Designing a minibinder for a Pedobacter DUF302 protein

The target is a DUF302 domain-containing protein from Pedobacter.

Target sequence: MPQGFEINRKNFIYQLSAVAGTFLISFNTTEMDFNENIITRESKFSVEETLNRIAYLLQSKGITIYARIDQQKEMAKAGKAIDAMEFIMFGKPEVGFKAISSSPLAALDLPLKILVWEKPDGKVFIAYNHPAYFIERYHLDPTVASLFALDDLINNSLGI

Starting minibinder: SYPFDFESLGLTIPELRQLLREAFDAYMEAIRAGGADSEEREEYLLSAQRELAKAIRNAKARQQ

Computed backbone of the complex, before any changes:
Amino acid sequence: MPQGFEINRKNFIYQLSAVAGTFLISFNTTEMDFNENIITRESKFSVEETLNRIAYLLQSKGITIYARIDQQKEMAKAGKAIDAMEFIMFGKPEVGFKAISSSPLAALDLPLKILVWEKPDGKVFIAYNHPAYFIERYHLDPTVASLFALDDLINNSLGI
Amino acid sequence: SYPFDFESLGLTIPELRQLLREAFDAYMEAIRAGGADSEEREEYLLSAQRELAKAIRNAKARQQ
Repeated sequence: MPQGFEINRKNFIYQLSAVAGTFLISFNTTEMDFNENIITRESKFSVEETLNRIAYLLQSKGITIYARIDQQKEMAKAGKAIDAMEFIMFGKPEVGFKAISSSPLAALDLPLKILVWEKPDGKVFIAYNHPAYFIERYHLDPTVASLFALDDLINNSLGI
Repeated sequence: SYPFDFESLGLTIPELRQLLREAFDAYMEAIRAGGADSEEREEYLLSAQRELAKAIRNAKARQQ
């Protein structure tokens, strides 16, 4: 029995006792934003430096960067001020093919994207989709969706 | 393989979404560790995916 599997079952069992004869899935299953499947991480670097670190790793892995959009600059063109915010779109066609060939609608959310932005208090955050979003929305094979997992990329870009 | 009967637990759609995320994270942990337990965790993940999809279909049918 794998430990990760046993741990998930233990969390599952312990949480279920809190719902009138049914079990909760984890200690945090009551969170209102579970449906979004958005991962948010704090960065100790500026928006520009965070995204440059991400772009560097993407390029070093031979991953194509299709676009970087500076949303603060775009809003400024319309006379609107926001805190720093930048978006990066990237992918590998051979990876995207596995998803799109079985589920063409997945192309609405591919290539993959990462958002980096600064809150008014000056803290910088990174947001991206958890692969379960793709599994649910596009009925993707979990082994294909595993190719969309970005946690290791983000950890490496932050030096952790 | 690992038999799971999520229907007997009466899980809501939000609970099934959380289950899917946890199952996926456990699967990725196994892949990162060299894959020894990945087949069992993949079966658990597929079961979670199937039950969530069924719950969503049932909820849509009730709206008709």

Every structure and outcome here is a computed prediction, and none comes from a binding measurement.

We begin with I56K, in the binder's second helix, and the design ranks higher than the start. The isoleucine rests against target E136. Lysine keeps that contact and adds a salt bridge, so a positive charge seems the better partner for this acidic residue. The pose also shifts, pairing binder E15 with target R9 and bringing binder E42 against target T143. This design becomes the parent, the one on which we build.

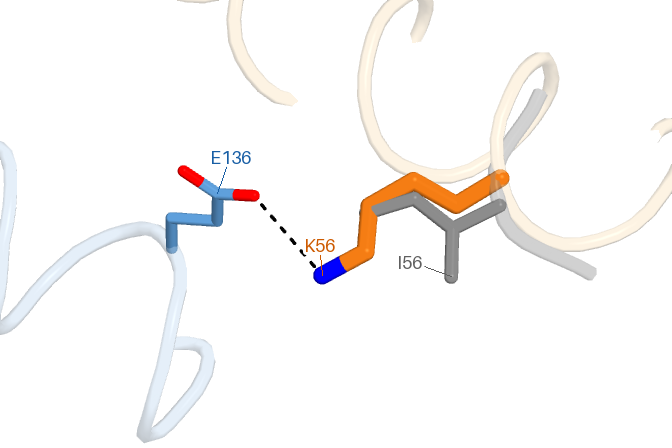
I56K beside target E136, with the old side chain in gray, the new one in orange and the target in blue. These views use one predicted model apiece and draw its polar contacts as dashes; the text follows the consensus of the predictions, so the two can differ.

The second trial, F24M in the first helix, ranks far lower. Phenylalanine sits among target H130, P131, I135, A145 and S146. Methionine reaches the same residues, but the binder moves and loses, among other contacts, the hydrogen bond from its R21 to target N37. A flexible chain probably fills this site less well than a broad, rigid ring. We keep F24.

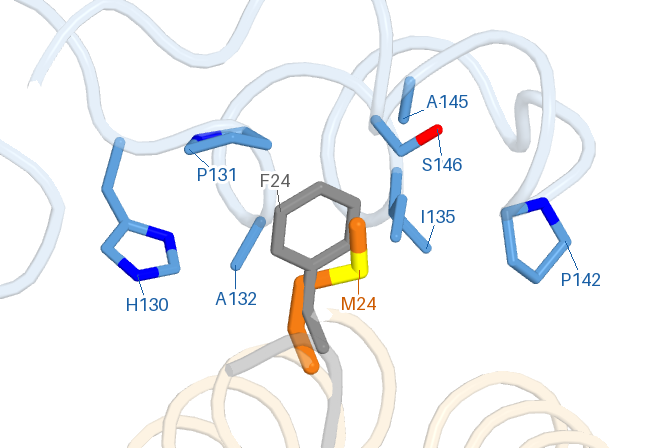
F24M among target H130, P131, I135, A145 and S146.

With L45W, in the second helix, the design falls far below the parent. Leucine lies against target P142, whereas with tryptophan the binder has no reliably predicted placement. The large ring may be too much for the space beside the proline, though we have no dependable contacts to check that against.

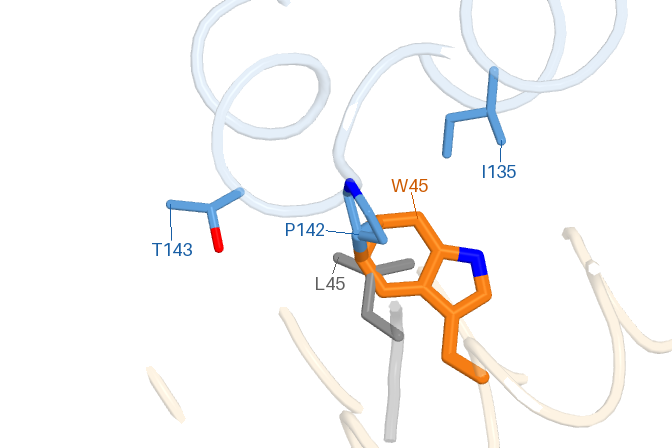
L45W near target I135, P142 and T143.

Next comes R17L, in the first helix, which ranks far lower than the parent. The arginine lies along target E136, forms a salt bridge with it and hydrogen-bonds to target N35. Leucine can make neither polar interaction, and the prediction no longer settles on a convincing complex. A long, charged side chain appears well suited here.

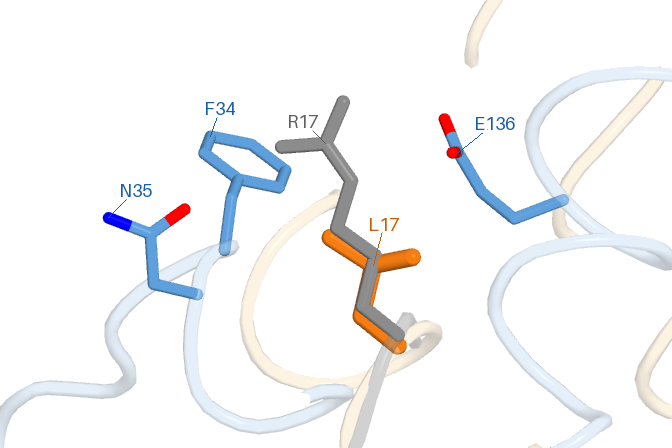
R17L with target F34, N35 and E136.

Y44F, in the second helix, leaves the ranking about where it is. Either ring leans on target L16, so the tyrosine's hydroxyl seems to add little. The hydrogen bond from binder R17 to target N35 also disappears without evident cost. The parent stays unchanged.

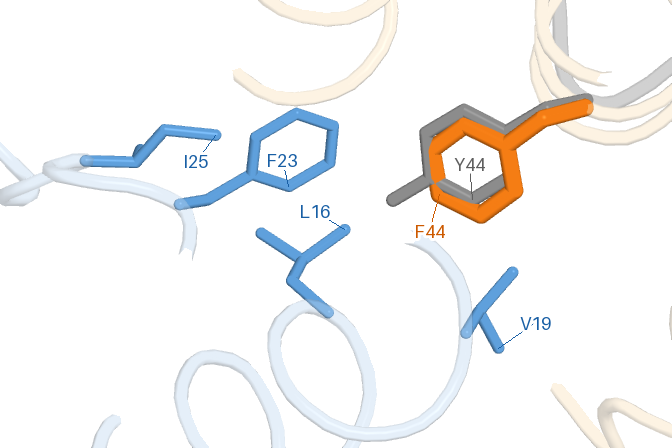
Y44F near target L16, V19, F23 and I25.

Now we make two replacements together, E22D in the first helix and Y44K in the second, and the design ranks higher. Binder E22 touches target I25 and binder Y44 touches target L16, but neither new residue keeps a steady contact. As the pose shifts, binder L9, E15 and R17 also let go of target F12, R9 and N35, respectively. Lost contacts do not explain the gain, although they suggest that this early stretch of the target is dispensable. We cannot credit either replacement alone, and both pass into the new parent.

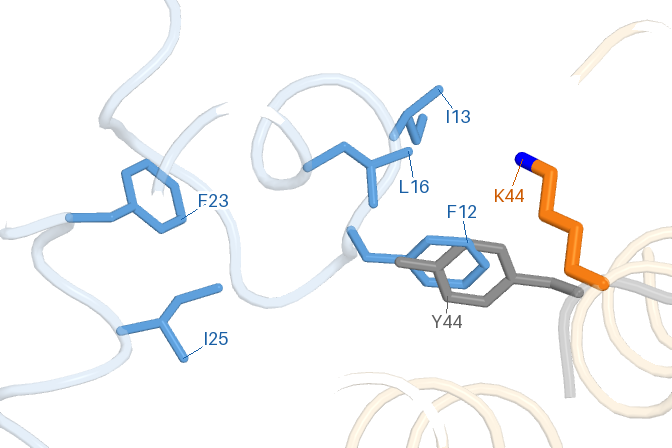
Y44K with target F12, I13, L16, F23 and I25.

After N58D, late in the second helix, the design ranks level with the parent. Neither asparagine nor aspartate holds a lasting contact with the target, which may be why the added negative charge makes so little difference. We leave N58 in place.

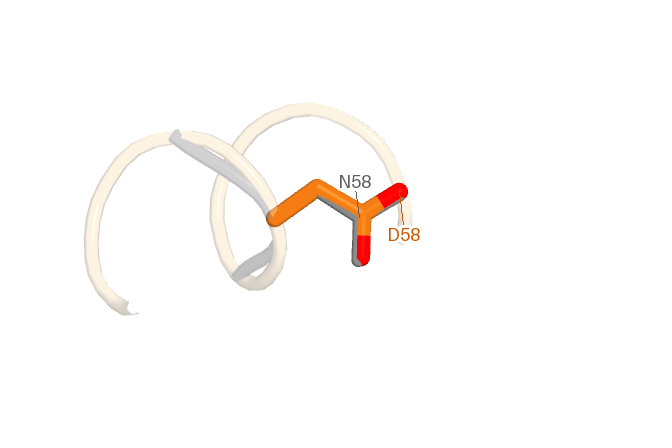
N58D, with the old binder laid onto the new pose and no target residue close enough to draw.

Pairing Q18I with R21F, both in the first helix, sends the design far lower. Position 18 has no steady partner before or after. Binder R21 hydrogen-bonds to target N37 and rests against H130. Phenylalanine touches both of these, plus target A132 and Y133, but cannot make the hydrogen bond, and binder L20 slips off A132 as the pose changes. Losing the arginine's polar tip is a plausible cause, though Q18I may contribute.

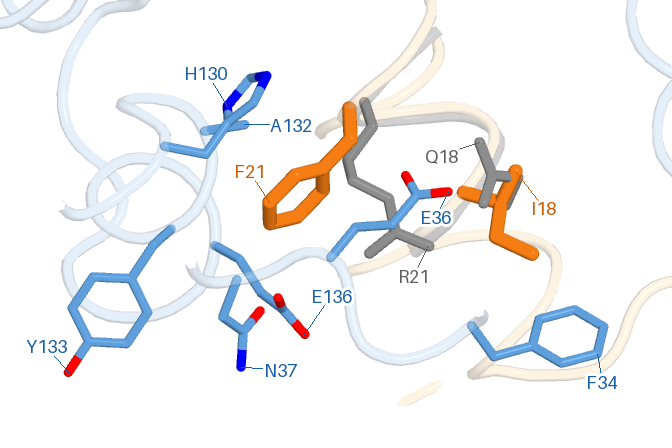
R21F and Q18I, with target residues including N37, H130, A132 and Y133.

R17Q and M28F, again in the first helix, together rank lower than the parent. Glutamine still reaches target E136, but offers a neutral hydrogen bond in place of the salt bridge. At position 28, phenylalanine meets target S146 and A149 just as methionine does, and the pose shifts. A cost for removing the charge would agree with R17L, but this trial cannot separate the two replacements.

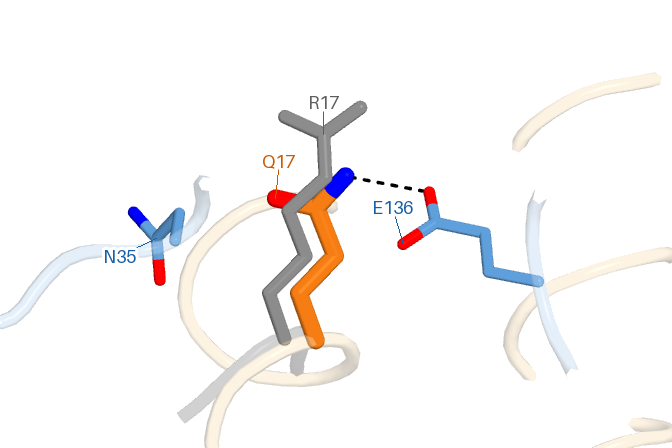
R17Q beside target N35 and E136.

When F24L and R32P are combined in the first helix, the design ranks far lower. In the parent, F24 nestles among target H130, P131, I135, A145, S146 and A149, while R32 forms a salt bridge with target D152. The variant has no trustworthy pose. Leucine offers less surface than the ring, and proline both removes a charge and tends to break helices, so either could be responsible.

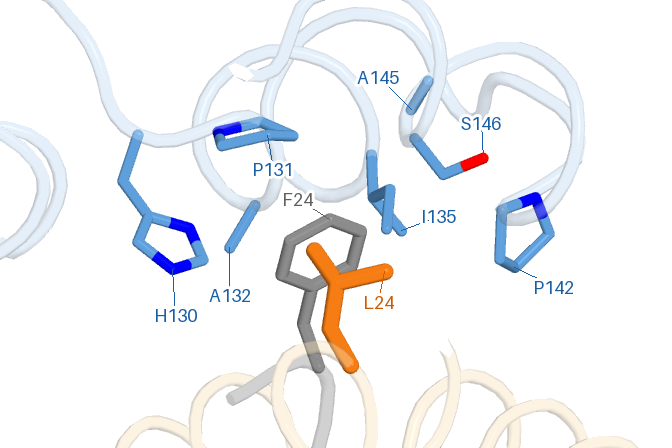
F24L among target H130, P131, I135, A145 and S146.

The next trial joins M28F to K44R, and it comes out lower than the parent. Phenylalanine again keeps methionine's contacts with target S146 and A149, and neither basic residue at position 44 steadily engages the target. The pose shifts here too. Since both designs carrying M28F rank lower, we may suspect that the stiff ring fits less comfortably than methionine, but it is never tested alone.

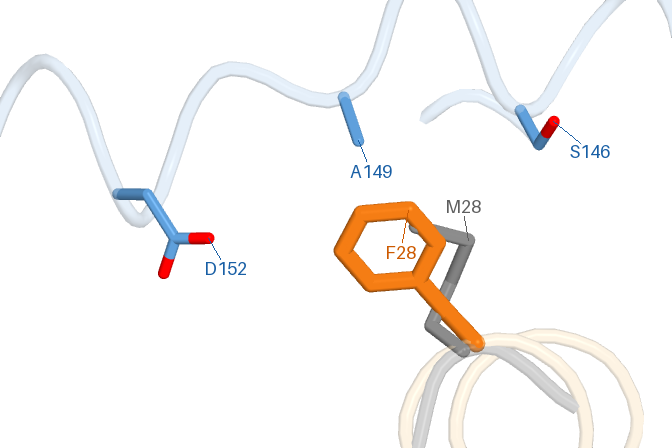
M28F near target S146, A149 and D152, with the old binder laid onto the new pose.

Q49Y, in the second helix, ranks far lower. Glutamine lies against target I135 and P142 and hydrogen-bonds to the backbone of target L140. Tyrosine retains the packing but loses the hydrogen bond, and the binder moves. The likely lesson is that a backbone partner needs a polar group at just the right reach, which tyrosine's distant hydroxyl does not supply.

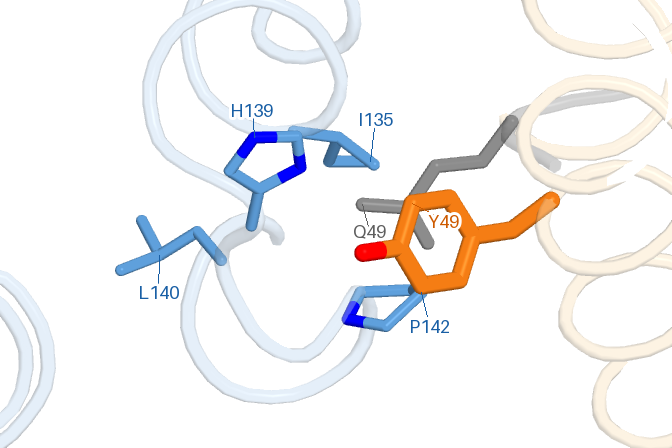
Q49Y with target I135, H139, L140 and P142.

With L11K, in the loop before the first helix, and K56E, the ranking drops below the parent's. Position 11 has no steady target contact with either residue. At position 56, glutamate gives up the packing and salt bridge with target E136 and only grazes target H139. Putting an acid near an acid probably costs us, as the first trial would suggest, although L11K may play a part.

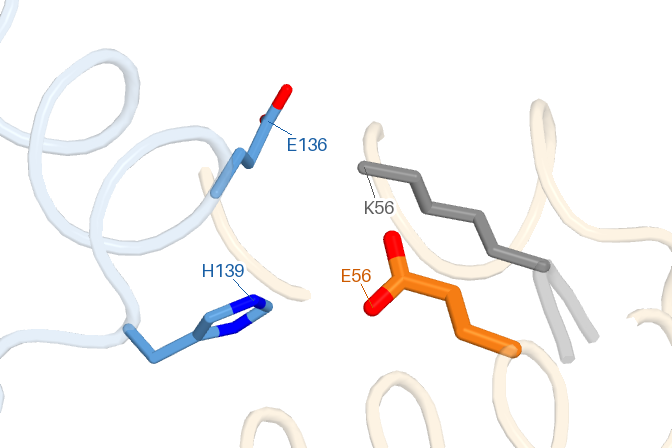
K56E near target E136 and H139.

E15K, in the first helix, ranks much the same as the parent. The glutamate has no steady partner in this design, and the lysine merely brushes target R9. Despite a shift in pose, reversing the charge here seems to matter little, and we keep E15.

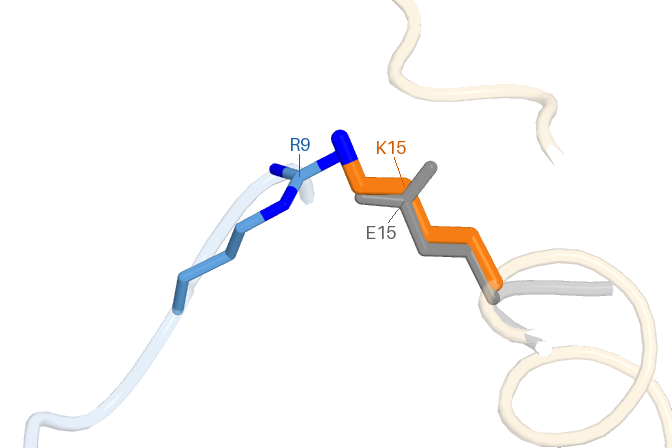
E15K near target R9, with the old binder laid onto the new pose.

At the same position, E15W ranks far lower. Like the glutamate, tryptophan makes no steady target contact, so local packing does not explain the result. The changes lie elsewhere. The pose shifts, binder R21 loses its hydrogen bond to target N37, and binder Q49 leaves target P142. Binder E42 also leaves target T143 and comes close to the like charge of target D141. A replacement outside the contact surface can evidently disturb the whole predicted fit.

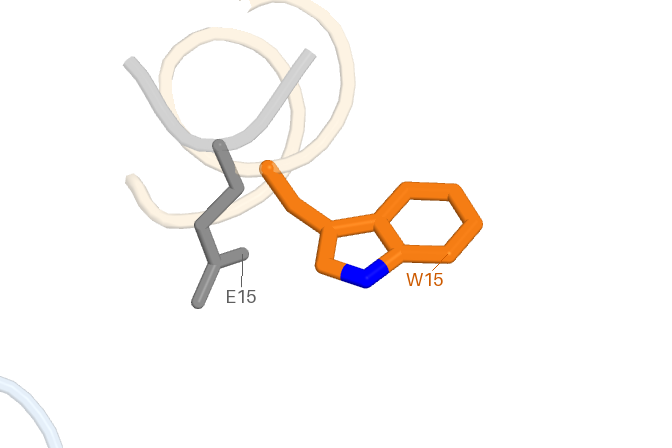
E15W, with the old binder laid onto the new pose and no target residue within drawing range.

Then we try E42L, in the second helix, and it ranks higher than the parent. Both side chains touch target T143. Leucine may suit the threonine's methyl group better, and it removes a negative charge that lies near target D141 in the starting design. With the accompanying shift in pose, binder R17 gains a salt bridge to target E36. We carry L42 forward in the new parent.

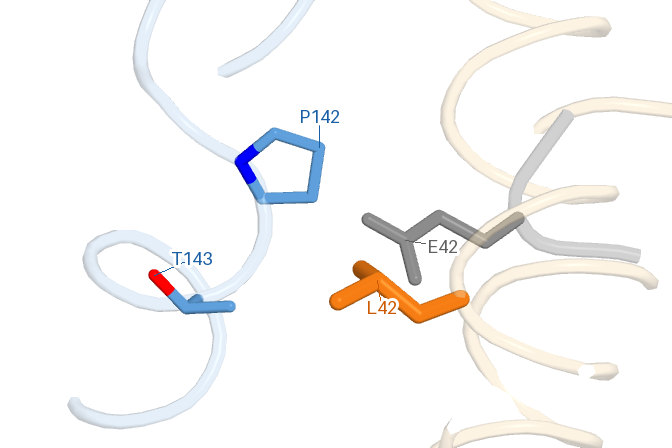
E42L beside target P142 and T143.

Y27W, in the first helix, ranks lower. Tyrosine only skims target T143 and S146, while tryptophan presses against both and reaches target P142. But the binder shifts, and its R21, F24 and M28 lose their packing against target E36, A149 and S146, respectively. The larger ring appears to win its own contacts at its neighbors' expense, so Y27 stays.

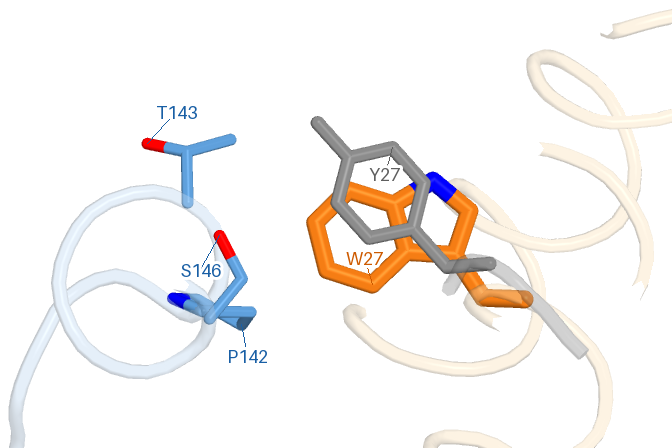
Y27W with target P142, T143 and S146.

For I31K, also in the first helix, the ranking is essentially unchanged. Isoleucine has no steady target contact, and lysine makes only a glancing one with target S146. The pose shifts and the salt bridge from binder R17 to target E36 is lost, which hints that this bridge is not decisive by itself. The parent is retained.

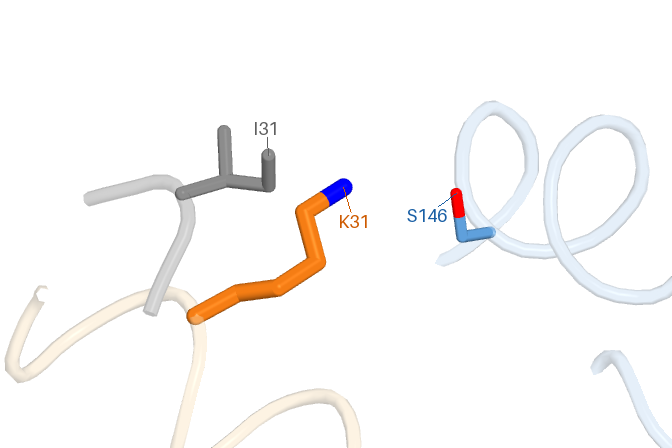
I31K near target S146.

The best design overall is therefore the one from the E42L trial, carrying E22D, E42L, Y44K and I56K. It ranks far higher than the start, and its interface is predicted with confidence.

Final minibinder: SYPFDFESLGLTIPELRQLLRDAFDAYMEAIRAGGADSEERLEKLLSAQRELAKAKRNAKARQQ

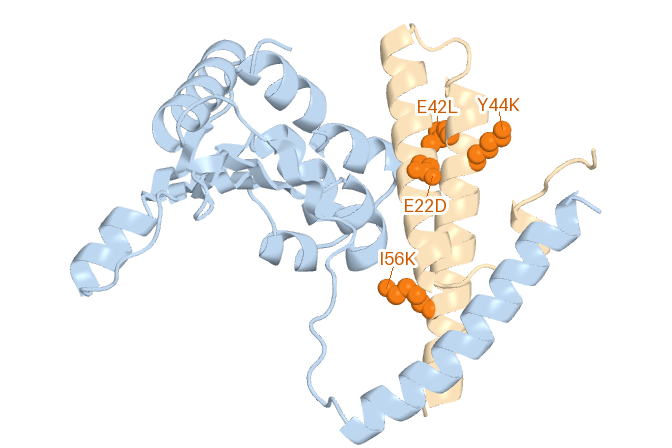
The whole final complex, with the target in pale blue, the binder in pale orange and the side chains that differ from the start as orange spheres.

So what does this target want from a binder? The predictions favor a largely nonpolar center, with phenylalanine at binder position 24 set among target H130, P131, I135, A145, S146 and A149. Around it they favor moderately sized side chains: leucine at 42 against target T143, leucine at 45 against P142 and, less certainly, methionine at 28 against S146. Binder L20, L46 and L52 complete the packing, though no trial varies them.

Around that center, the predictions favor positive charges facing the target's acids. Binder R17 and K56 pair with target E136, R17 and R21 with E36, and R32 with D152, although the replacements at 21 and 32 are tested only alongside others. Well-placed hydrogen bonds also appear valuable, from binder Q49 to the backbone of target L140 and from binder R21 to target N37. Binder D25 adds an untested one to target H130.

The predictions disfavor giving up the ring at 24, removing the charge at 17 and, probably, placing acids at 42 or 56 near the target's own. They also disfavor tryptophan at 15, 27 or 45 and tyrosine at 49. Against this target, added bulk tends to unsettle the modelled fit, even when it brings new contacts.